The target is a bacterial nucleotidyltransferase domain-containing protein.

Target sequence: MPLPNLNHEGELPEGIHPATIDEVVAQFGSGTEQRVVVTERLKHIYQLAKETGHLQRLLIFGSYITAKPKPNDIDVVIIFDDDFDIAACTEDIERLLTHQQTENEFGASIFWIRPSLLFLETLEEFVEGWQVKRDGTRRGIIEVRK

Starting antibody Fv (chains H: and L:, each numbered sequentially; target residues carry no prefix): VH: QVQLQESGPGLVAPSQSLSITCTVSGFSLTSVHMNWVRQPPGKGLEWLGMIWNDGSTSYNSALKSRLSISKDNSKSQVFLKMNSLHTDDTARYYCARFRRPNRSYWGQGTTLTVSS VL: DIVLTQSPASLSASVGETVTITCRASGNILFLLAWYQQKQGKSPQLLVYYAFNLGDGVPSRFSGSGSGTQYSLKINSLQPDDFGSYYCQHQFSLPLTFGGGTKLEIK

Here is the predicted structure of the unmutated complex.
Amino acid sequence: MPLPNLNHEGELPEGIHPATIDEVVAQFGSGTEQRVVVTERLKHIYQLAKETGHLQRLLIFGSYITAKPKPNDIDVVIIFDDDFDIAACTEDIERLLTHQQTENEFGASIFWIRPSLLFLETLEEFVEGWQVKRDGTRRGIIEVRK
Amino acid sequence: QVQLQESGPGLVAPSQSLSITCTVSGFSLTSVHMNWVRQPPGKGLEWLGMIWNDGSTSYNSALKSRLSISKDNSKSQVFLKMNSLHTDDTARYYCARFRRPNRSYWGQGTTLTVSS
Amino acid sequence: DIVLTQSPASLSASVGETVTITCRASGNILFLLAWYQQKQGKSPQLLVYYAFNLGDGVPSRFSGSGSGTQYSLKINSLQPDDFGSYYCQHQFSLPLTFGGGTKLEIK
Repeated sequence: MPLPNLNHEGELPEGIHPATIDEVVAQFGSGTEQRVVVTERLKHIYQLAKETGHLQRLLIFGSYITAKPKPNDIDVVIIFDDDFDIAACTEDIERLLTHQQTENEFGASIFWIRPSLLFLETLEEFVEGWQVKRDGTRRGIIEVRK
Repeated sequence: QVQLQESGPGLVAPSQSLSITCTVSGFSLTSVHMNWVRQPPGKGLEWLGMIWNDGSTSYNSALKSRLSISKDNSKSQVFLKMNSLHTDDTARYYCARFRRPNRSYWGQGTTLTVSS
Repeated sequence: DIVLTQSPASLSASVGETVTITCRASGNILFLLAWYQQKQGKSPQLLVYYAFNLGDGVPSRFSGSGSGTQYSLKINSLQPDDFGSYYCQHQFSLPLTFGGGTKLEIK
């Protein structure tokens, strides 16, 4: 199922759009050297998340999934199942999932959570919240499907 | 328009009980979790407890033996009851909805003074 | 219980200055941290959620940062309307505790 066209603001229309990693790469993965670099980071994040055996959902948001020619980083939210334990992961996975270590470096902003940590909102409210921009307006995000 | 408004007795004697009502509008209590927070004069914020959308409750452990939170979904009201009041319970009491992503909602608060 | 240690407890600064307030958690809270502003006599108002994201209508001179157990709120180019008290709150586990607060006064 193909992703919808970007709107007049260069963004996905509001909604949570399911797509395979290949469909995401087909639409956003080329055009500039920066997009190639960020795309390889996305593939790496996805592979490591799957290797944990605990990946349930992965969301992509931010400038990578817009018309911006040179997005600075890949922005993702990773939802693991409640059995996930970061202390049991390899050092590579743990380093990748440490948001602050990637914030000042070129490449990624990674948020991760388990559903049992959501005391103040439902899982769907949490997911839908990633559509909200700083100015309170909304735009679409992608949920990666198998 | 989301609104939260607390109402309570204002002045209560020690050893008596407190009952505060939070009346909400603009959303359904079946779709959110609601929280109670207090603030003693000149001091910081203290989380008291919450009532989940399904009606179950969780409390600050230090106060759990004296607290009861309940709600009436059809009247859009959340209730805080606290027994065995002490003068240290003097504070402004807030109900709040901590819904993310982009805002939280607080009532204006109601002041309780515990004094003989 | 996760304890939030907020510093400084009070701070004076002039209009136009940049200030930073810190919040240290006794355990990892991921990104589940909020910052609130409370003006005297008013209810708290959300500034930052998920450690980094500005609340609705919050000016971009506010920013949140941090990781694991260490978090900060930065206010660039202070305005007269920014004085008041600031609180962090974690939302990682029950109880949903607050930091002790920082009172920001304008010189």

All structures and binding effects described here are computed predictions rather than measurements.

The mutant combining L:p.Tyr49Phe, L:p.Leu54Asp and L:p.Gln91Trp ranks about level with the starting sequence. In CDR-L3, L:Trp91 lies against Leu120 as the glutamine did. Position L:54 still only grazes Arg134, and framework position L:49 loses its faint contact with Val132. H:Arg100 gains a hydrogen bond to the Glu125 backbone, while L:Tyr50 leaves Trp130. The starting design remains the parent sequence.

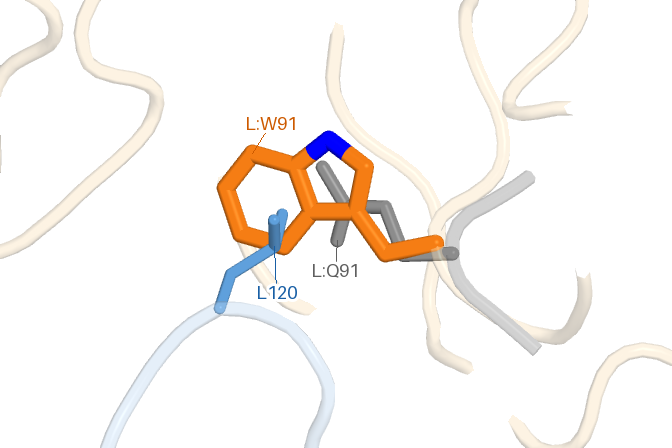
L:p.Gln91Trp beside Leu120, with the old side chain gray, the new one orange and the target blue. Only one of the repeated predictions is pictured each time, with dashes for its possible hydrogen bonds; the text counts only contacts that most of the models share.

L:p.Asp56Trp is predicted to improve binding. The CDR-L2 aspartate has no stable contact, and the tryptophan only brushes Gly136, so contacts explain little. Replacing a negative charge near Asp135 with a broad aromatic ring may suit this target loop. This mutant becomes the parent sequence.

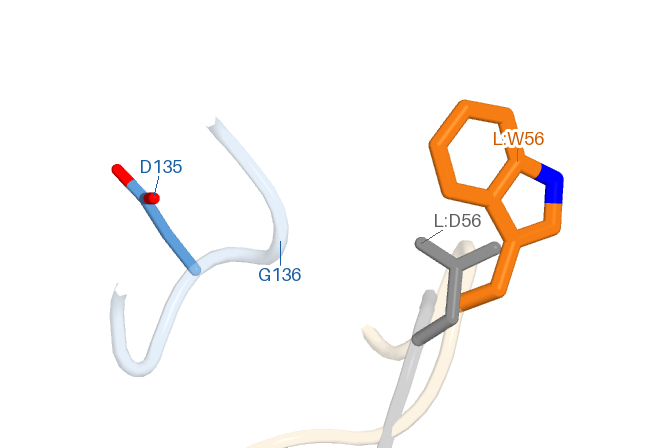
L:p.Asp56Trp with Asp135 and Gly136.

Together, H:p.Phe98Glu and L:p.Phe52Ser leave predicted binding essentially unchanged. Position H:98 in CDR-H3 keeps its contact with Leu120. In CDR-L2, the small serine gives up the ring's contact with Phe111 and just reaches Arg134. L:Phe92 loses Leu117, but H:His33 gains Phe119 and Glu121, and H:Met50 gains Phe119, perhaps balancing the losses. Neither substitution is kept.

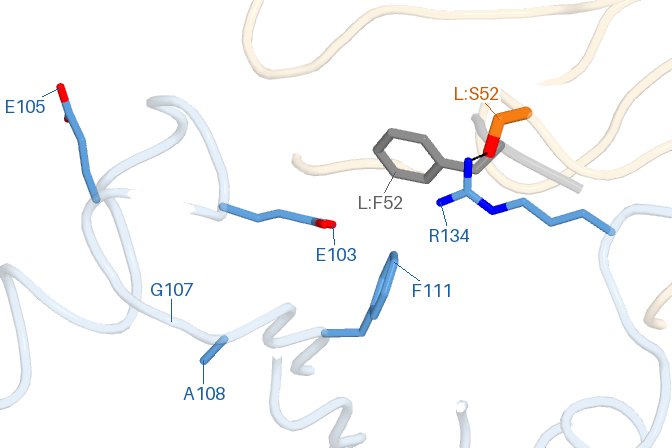
L:p.Phe52Ser with nearby target residues, including Phe111 and Arg134.

On its own, H:p.Phe98Glu ranks worse than the parent sequence. The glutamate still meets Leu120, but its charge sits close to Glu125, and repulsion is a plausible cost in this pose. H:His33 also loses Leu120, and L:Tyr50 loses Trp130. The previous mutant suggests that L:Ser52 can offset the penalty. The parent sequence stands.

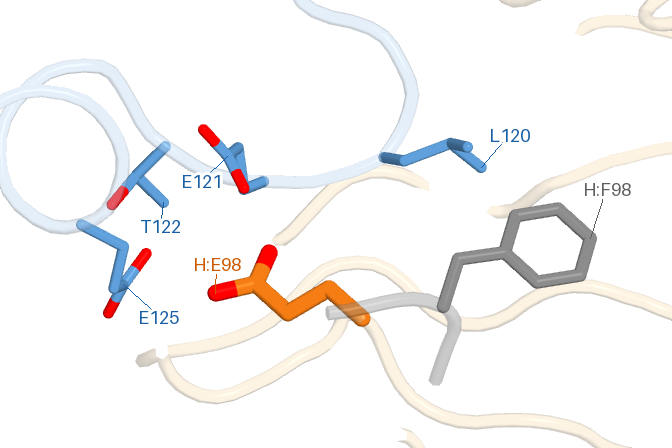
H:p.Phe98Glu near Leu120, Glu121 and Glu125, with the old binder laid onto the new pose.

With H:p.Arg100His and L:p.Ser93Asn, the antibody is more likely to bind, by the model. Position H:100 in CDR-H3 has no stable contact before or after, and L:93 in CDR-L3 only skims Phe119 either way. The benefit may be indirect: H:Arg97 forms a salt bridge with Glu125 and H:His33 meets Glu121, although L:Phe31 loses Phe126. Both substitutions enter the parent sequence, their separate contributions unknown.

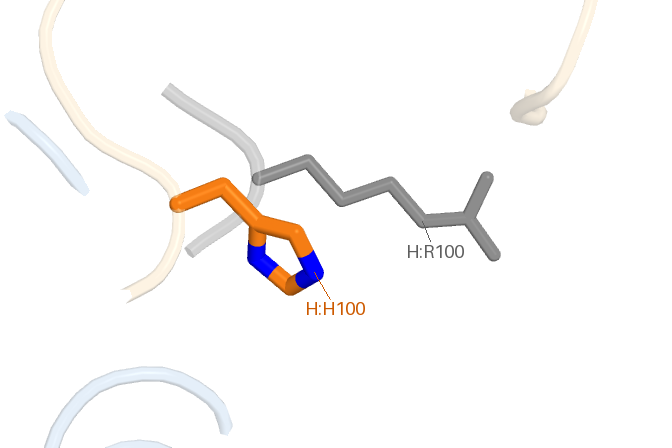
H:p.Arg100His, with no target residue close enough to draw.

The combination of L:p.Phe31Lys, L:p.Phe52Ser and L:p.Trp56Asp is predicted to impair binding severely. In the parent sequence, L:Phe31 of CDR-L1 rests against Phe111 and Trp112, and L:Phe52 against Phe111. L:Trp56 now lies along Asp135 and hydrogen-bonds to its backbone. The lysine only grazes Phe111, the serine only grazes Arg134, and the aspartate has no lasting contact. Losing these aromatic rings together probably outweighs the new heavy-chain contacts, and the mutant is dropped.

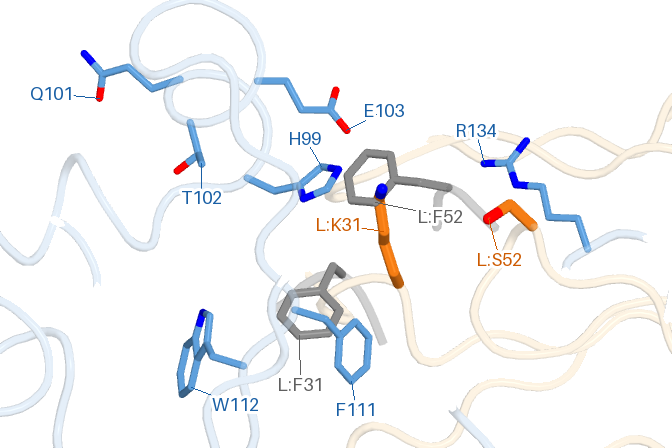
L:p.Phe31Lys and L:p.Phe52Ser with target residues including Phe111, Trp112 and Arg134.

Pairing H:p.Val32Tyr with L:p.Leu54Arg ranks far worse. Beforehand, H:Val32 in CDR-H1 lightly touches Glu125 and L:Leu54 rests against Arg134. The mutant cannot be placed reliably on the target, so its contacts are unknown. An arginine facing Arg134 could be repelled, or the tyrosine could crowd its surroundings. The parent sequence is retained.

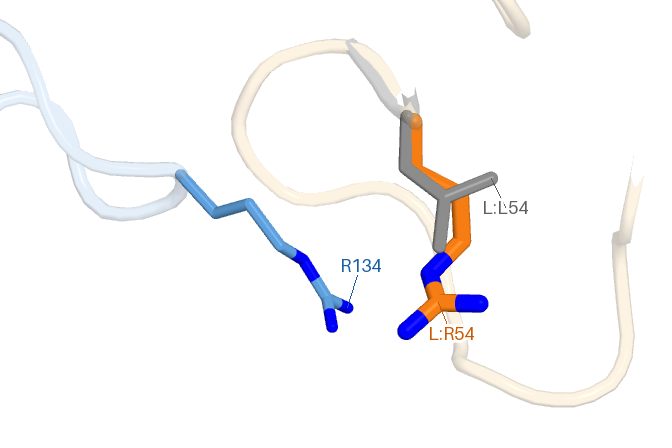
L:p.Leu54Arg beside Arg134, with the mutant laid onto the earlier design's pose.

L:p.Gly55Glu makes binding much less likely, by the model. The CDR-L2 glycine is in marginal contact with Arg134, and the glutamate forms no salt bridge or other lasting contact. Despite some heavy-chain gains, H:His33 loses Leu120, H:Pro101 loses Val132 and L:Leu30 loses Trp112. Glycine may allow a backbone shape that positions its neighbours, L:Leu54 and L:Trp56. It stays in the parent sequence.

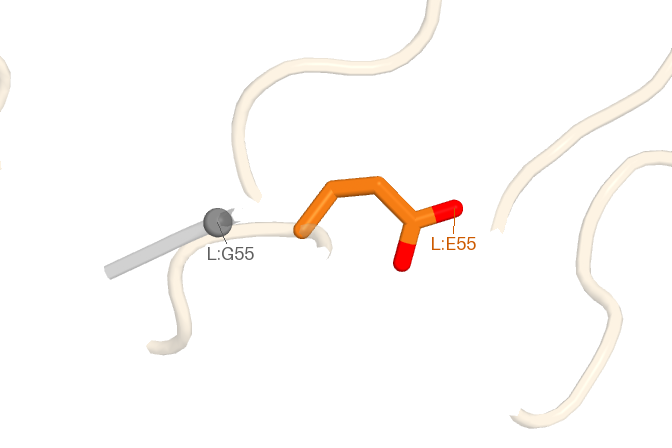
L:p.Gly55Glu, with no target residue within drawing range.

The mutant carrying H:p.Phe98Glu, L:p.Leu32Phe and L:p.Phe52Ser ranks better. In CDR-L1, L:Phe32 keeps the leucine's contact with Ile113 and trades Leu117 for Leu118, a hydrophobic setting that suits a ring. H:Glu98 stays against Leu120, while L:Ser52 only brushes Phe111. H:Met50 and H:Trp52 close around Leu120, and H:His33 hydrogen-bonds to its backbone, although salt bridges from H:Arg97 to Glu125 and H:Arg99 to Glu121 disappear.

L:Phe32 is a tempting explanation, since the other two substitutions were neutral as a pair, but that comparison used a different parent sequence. All three are carried forward.

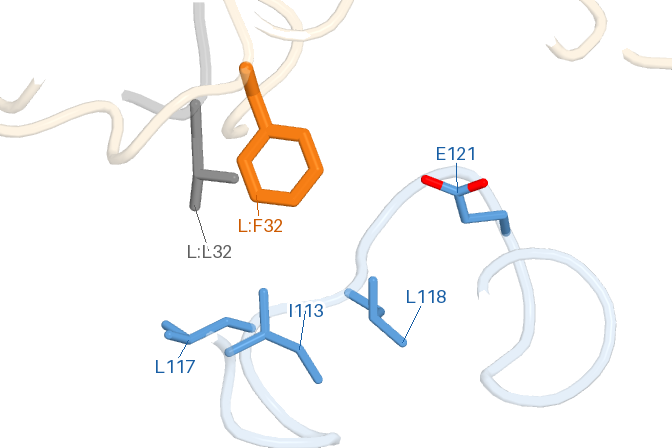
L:p.Leu32Phe among Ile113, Leu117, Leu118 and Glu121.

Introducing H:p.Glu98Phe, L:p.Ser52Ile and L:p.Leu94Trp is predicted to impair binding greatly. The restored H:Phe98 fails to hold the glutamate's contact with Leu120. L:Ile52 engages Gln101 and Phe111 more fully than serine, and L:Trp94 in CDR-L3 meets Phe119 as leucine did. The extra bulk may fit poorly, but the contacts do not identify a single cause. None is adopted.

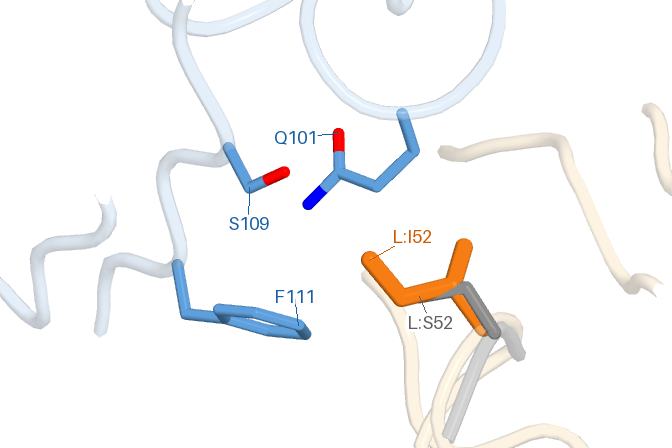
L:p.Ser52Ile with Gln101, Ser109 and Phe111.

A mutant with L:p.Tyr50Asn, L:p.Gly55Pro and L:p.Leu96Tyr ranks far below the parent sequence. No trustworthy arrangement of the complex emerges. In the parent sequence, L:Tyr50 of CDR-L2 hydrogen-bonds to Glu121 and lies against Phe126 and Trp130, a span asparagine is unlikely to cover. L:Gly55 and L:Leu96 only graze Arg134 and Phe119, respectively, but proline restricts the backbone and tyrosine adds bulk. Any of these could contribute, and all are discarded.

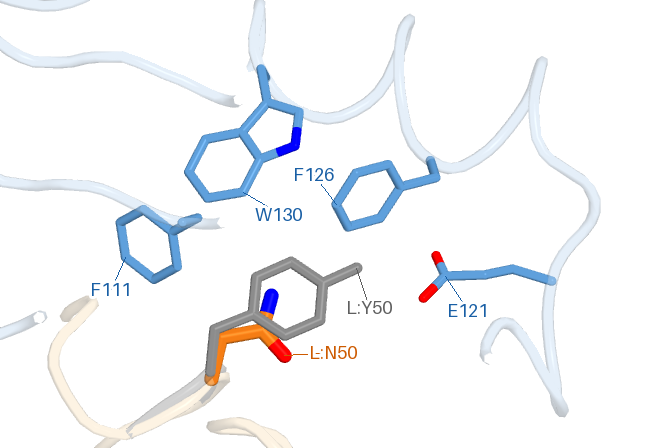
L:p.Tyr50Asn near Phe111, Glu121, Phe126 and Trp130, with the mutant laid onto the earlier design's pose.

L:p.Phe31Lys alone leaves the antibody far less likely to bind, by the model. The phenylalanine nestles among Phe111, Ile113 and Phe126, whereas the lysine makes only glancing contact with Thr98 and Gln100. The pose moves, and H:His33, H:Met50 and H:Trp52 lose their hold on Leu120. This hydrophobic patch appears to favor a ring over a flexible, charged chain, consistent with the earlier mutant containing this lysine. L:Phe31 stays.

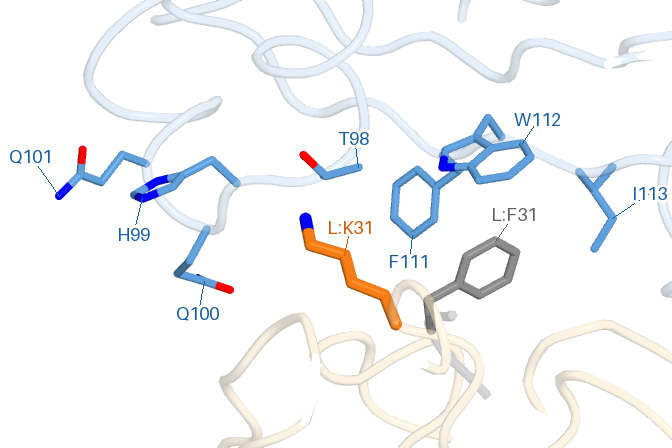
L:p.Phe31Lys with target residues including Thr98, Gln100, Phe111 and Ile113.

The reversion L:p.Trp56Asp ranks much worse. Contact with Asp135 and the hydrogen bond to its backbone give way to a faint touch on Gly136. L:Gly57 and L:Ser67 also lose hydrogen bonds to the backbones of Arg134 and Thr98, and L:Phe31 loses Ile113. The tryptophan seems to anchor this edge of the interface, where aspartate offers little surface and may be repelled by Asp135. The parent sequence is unchanged.

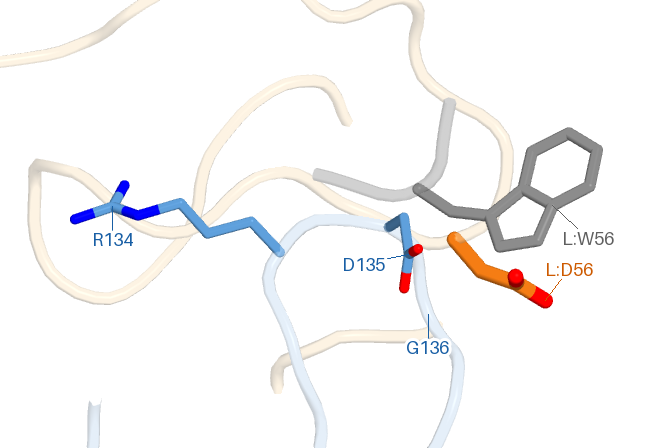
L:p.Trp56Asp beside Arg134, Asp135 and Gly136.

For L:p.Tyr50Leu with L:p.Phe92Leu, the prediction is sharply impaired binding. L:Leu50 keeps Trp130 and gains Phe111, but loses Phe126 and cannot hydrogen-bond to Glu121. In CDR-L3, firm contact with Leu117 fades to light contact with Leu117 and Phe119. The antibody repositions, and the heavy chain's grip on Leu120 loosens. Hydrophobicity alone appears insufficient at one or both sites, so both rings remain.

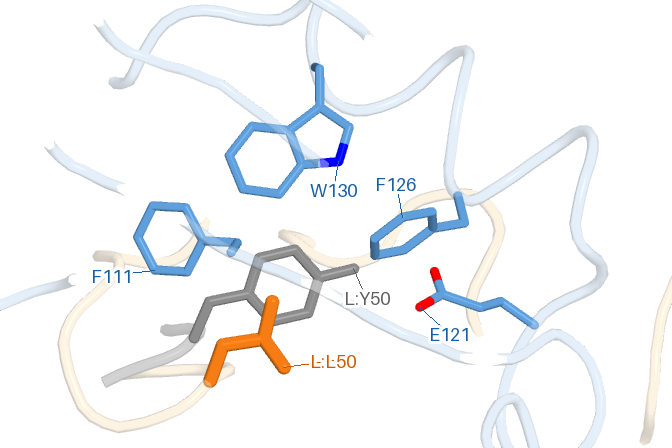
L:p.Tyr50Leu among Phe111, Glu121, Phe126 and Trp130.

Combining H:p.Trp52Ile, L:p.Trp56His and L:p.Leu94Ile makes the antibody much less likely to bind, by the model. In CDR-H2, isoleucine loses the tryptophan's contacts with Phe119 and Leu120. L:His56 likewise loses Asp135, while L:Ile94 preserves contact with Phe119. The smaller replacements for tryptophan probably lack reach, and a regained salt bridge from H:Arg99 to Glu121 does not compensate. The mutant is set aside.

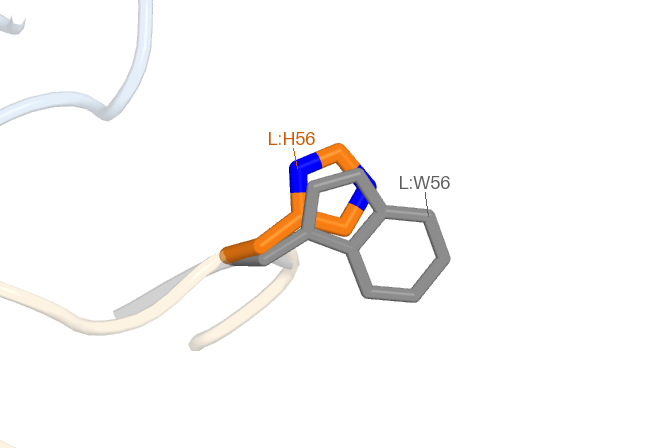
L:p.Trp56His, with the old binder laid onto the new pose and no target residue near enough to draw.

The mutant with H:p.Asn102Tyr, L:p.Ser52Tyr and L:p.Leu54Asp ranks far worse. In CDR-H3, H:Tyr102 keeps Val132 but lacks the asparagine's hydrogen bond to the Lys133 backbone. L:Tyr52 spreads across Gln100, Gln101 and Phe111, and L:Asp54 adds a salt bridge to its contact with Arg134. These local gains come with an altered pose that breaks heavy-chain contacts with Leu120, which may matter more. The parent sequence is kept.

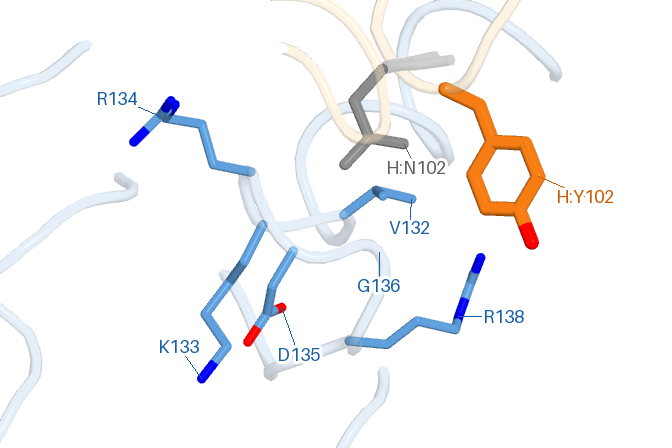
H:p.Asn102Tyr with the target loop from Val132 to Gly136, and Arg138.

The best design carries H:p.Phe98Glu, H:p.Arg100His, L:p.Leu32Phe, L:p.Phe52Ser, L:p.Asp56Trp and L:p.Ser93Asn. It ranks far better than the start, and its interface is predicted with confidence.

Final sequence: VH: QVQLQESGPGLVAPSQSLSITCTVSGFSLTSVHMNWVRQPPGKGLEWLGMIWNDGSTSYNSALKSRLSISKDNSKSQVFLKMNSLHTDDTARYYCARERHPNRSYWGQGTTLTVSS VL: DIVLTQSPASLSASVGETVTITCRASGNILFFLAWYQQKQGKSPQLLVYYASNLGWGVPSRFSGSGSGTQYSLKINSLQPDDFGSYYCQHQFNLPLTFGGGTKLEIK

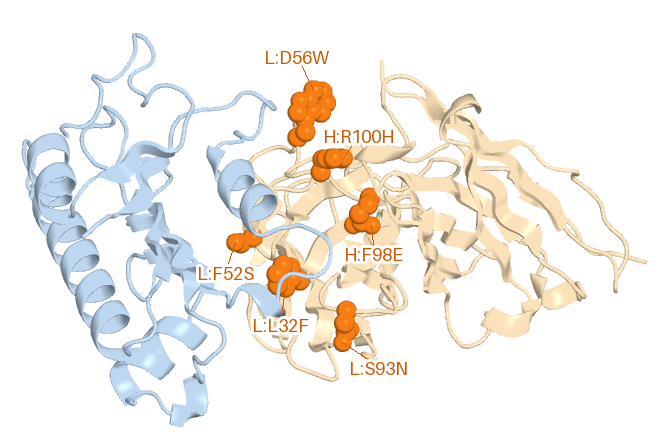
The final complex, with the target pale blue, the binder pale orange and side chains that differ from the start as orange spheres.

The predictions favor a binder that covers the target's hydrophobic surface and hydrogen-bonds to its loop backbones. The clearest preferences are phenylalanine at L:31, against Phe111, Ile113 and Phe126, tryptophan at L:56, along Asp135, and glycine at L:55. Combined substitutions give weaker support for L:Tyr50, whose ring and hydroxyl link Phe126, Trp130 and Glu121, and for aromatic L:Phe32 and L:Phe92 against Ile113, Leu117 and Leu118. The favored pose also encloses Leu120 with H:His33, H:Met50 and H:Trp52, and lets the small, polar H:Asn102 reach the Lys133 backbone. H:Glu98 is favored only in company with other changes.

The predictions disfavor lysine at L:31, aspartate at L:56, glutamate at L:55 and combinations that shrink the aromatic anchors. An added salt bridge or larger side chain is no assurance of better predicted binding, particularly when the contacts around Leu120 are lost.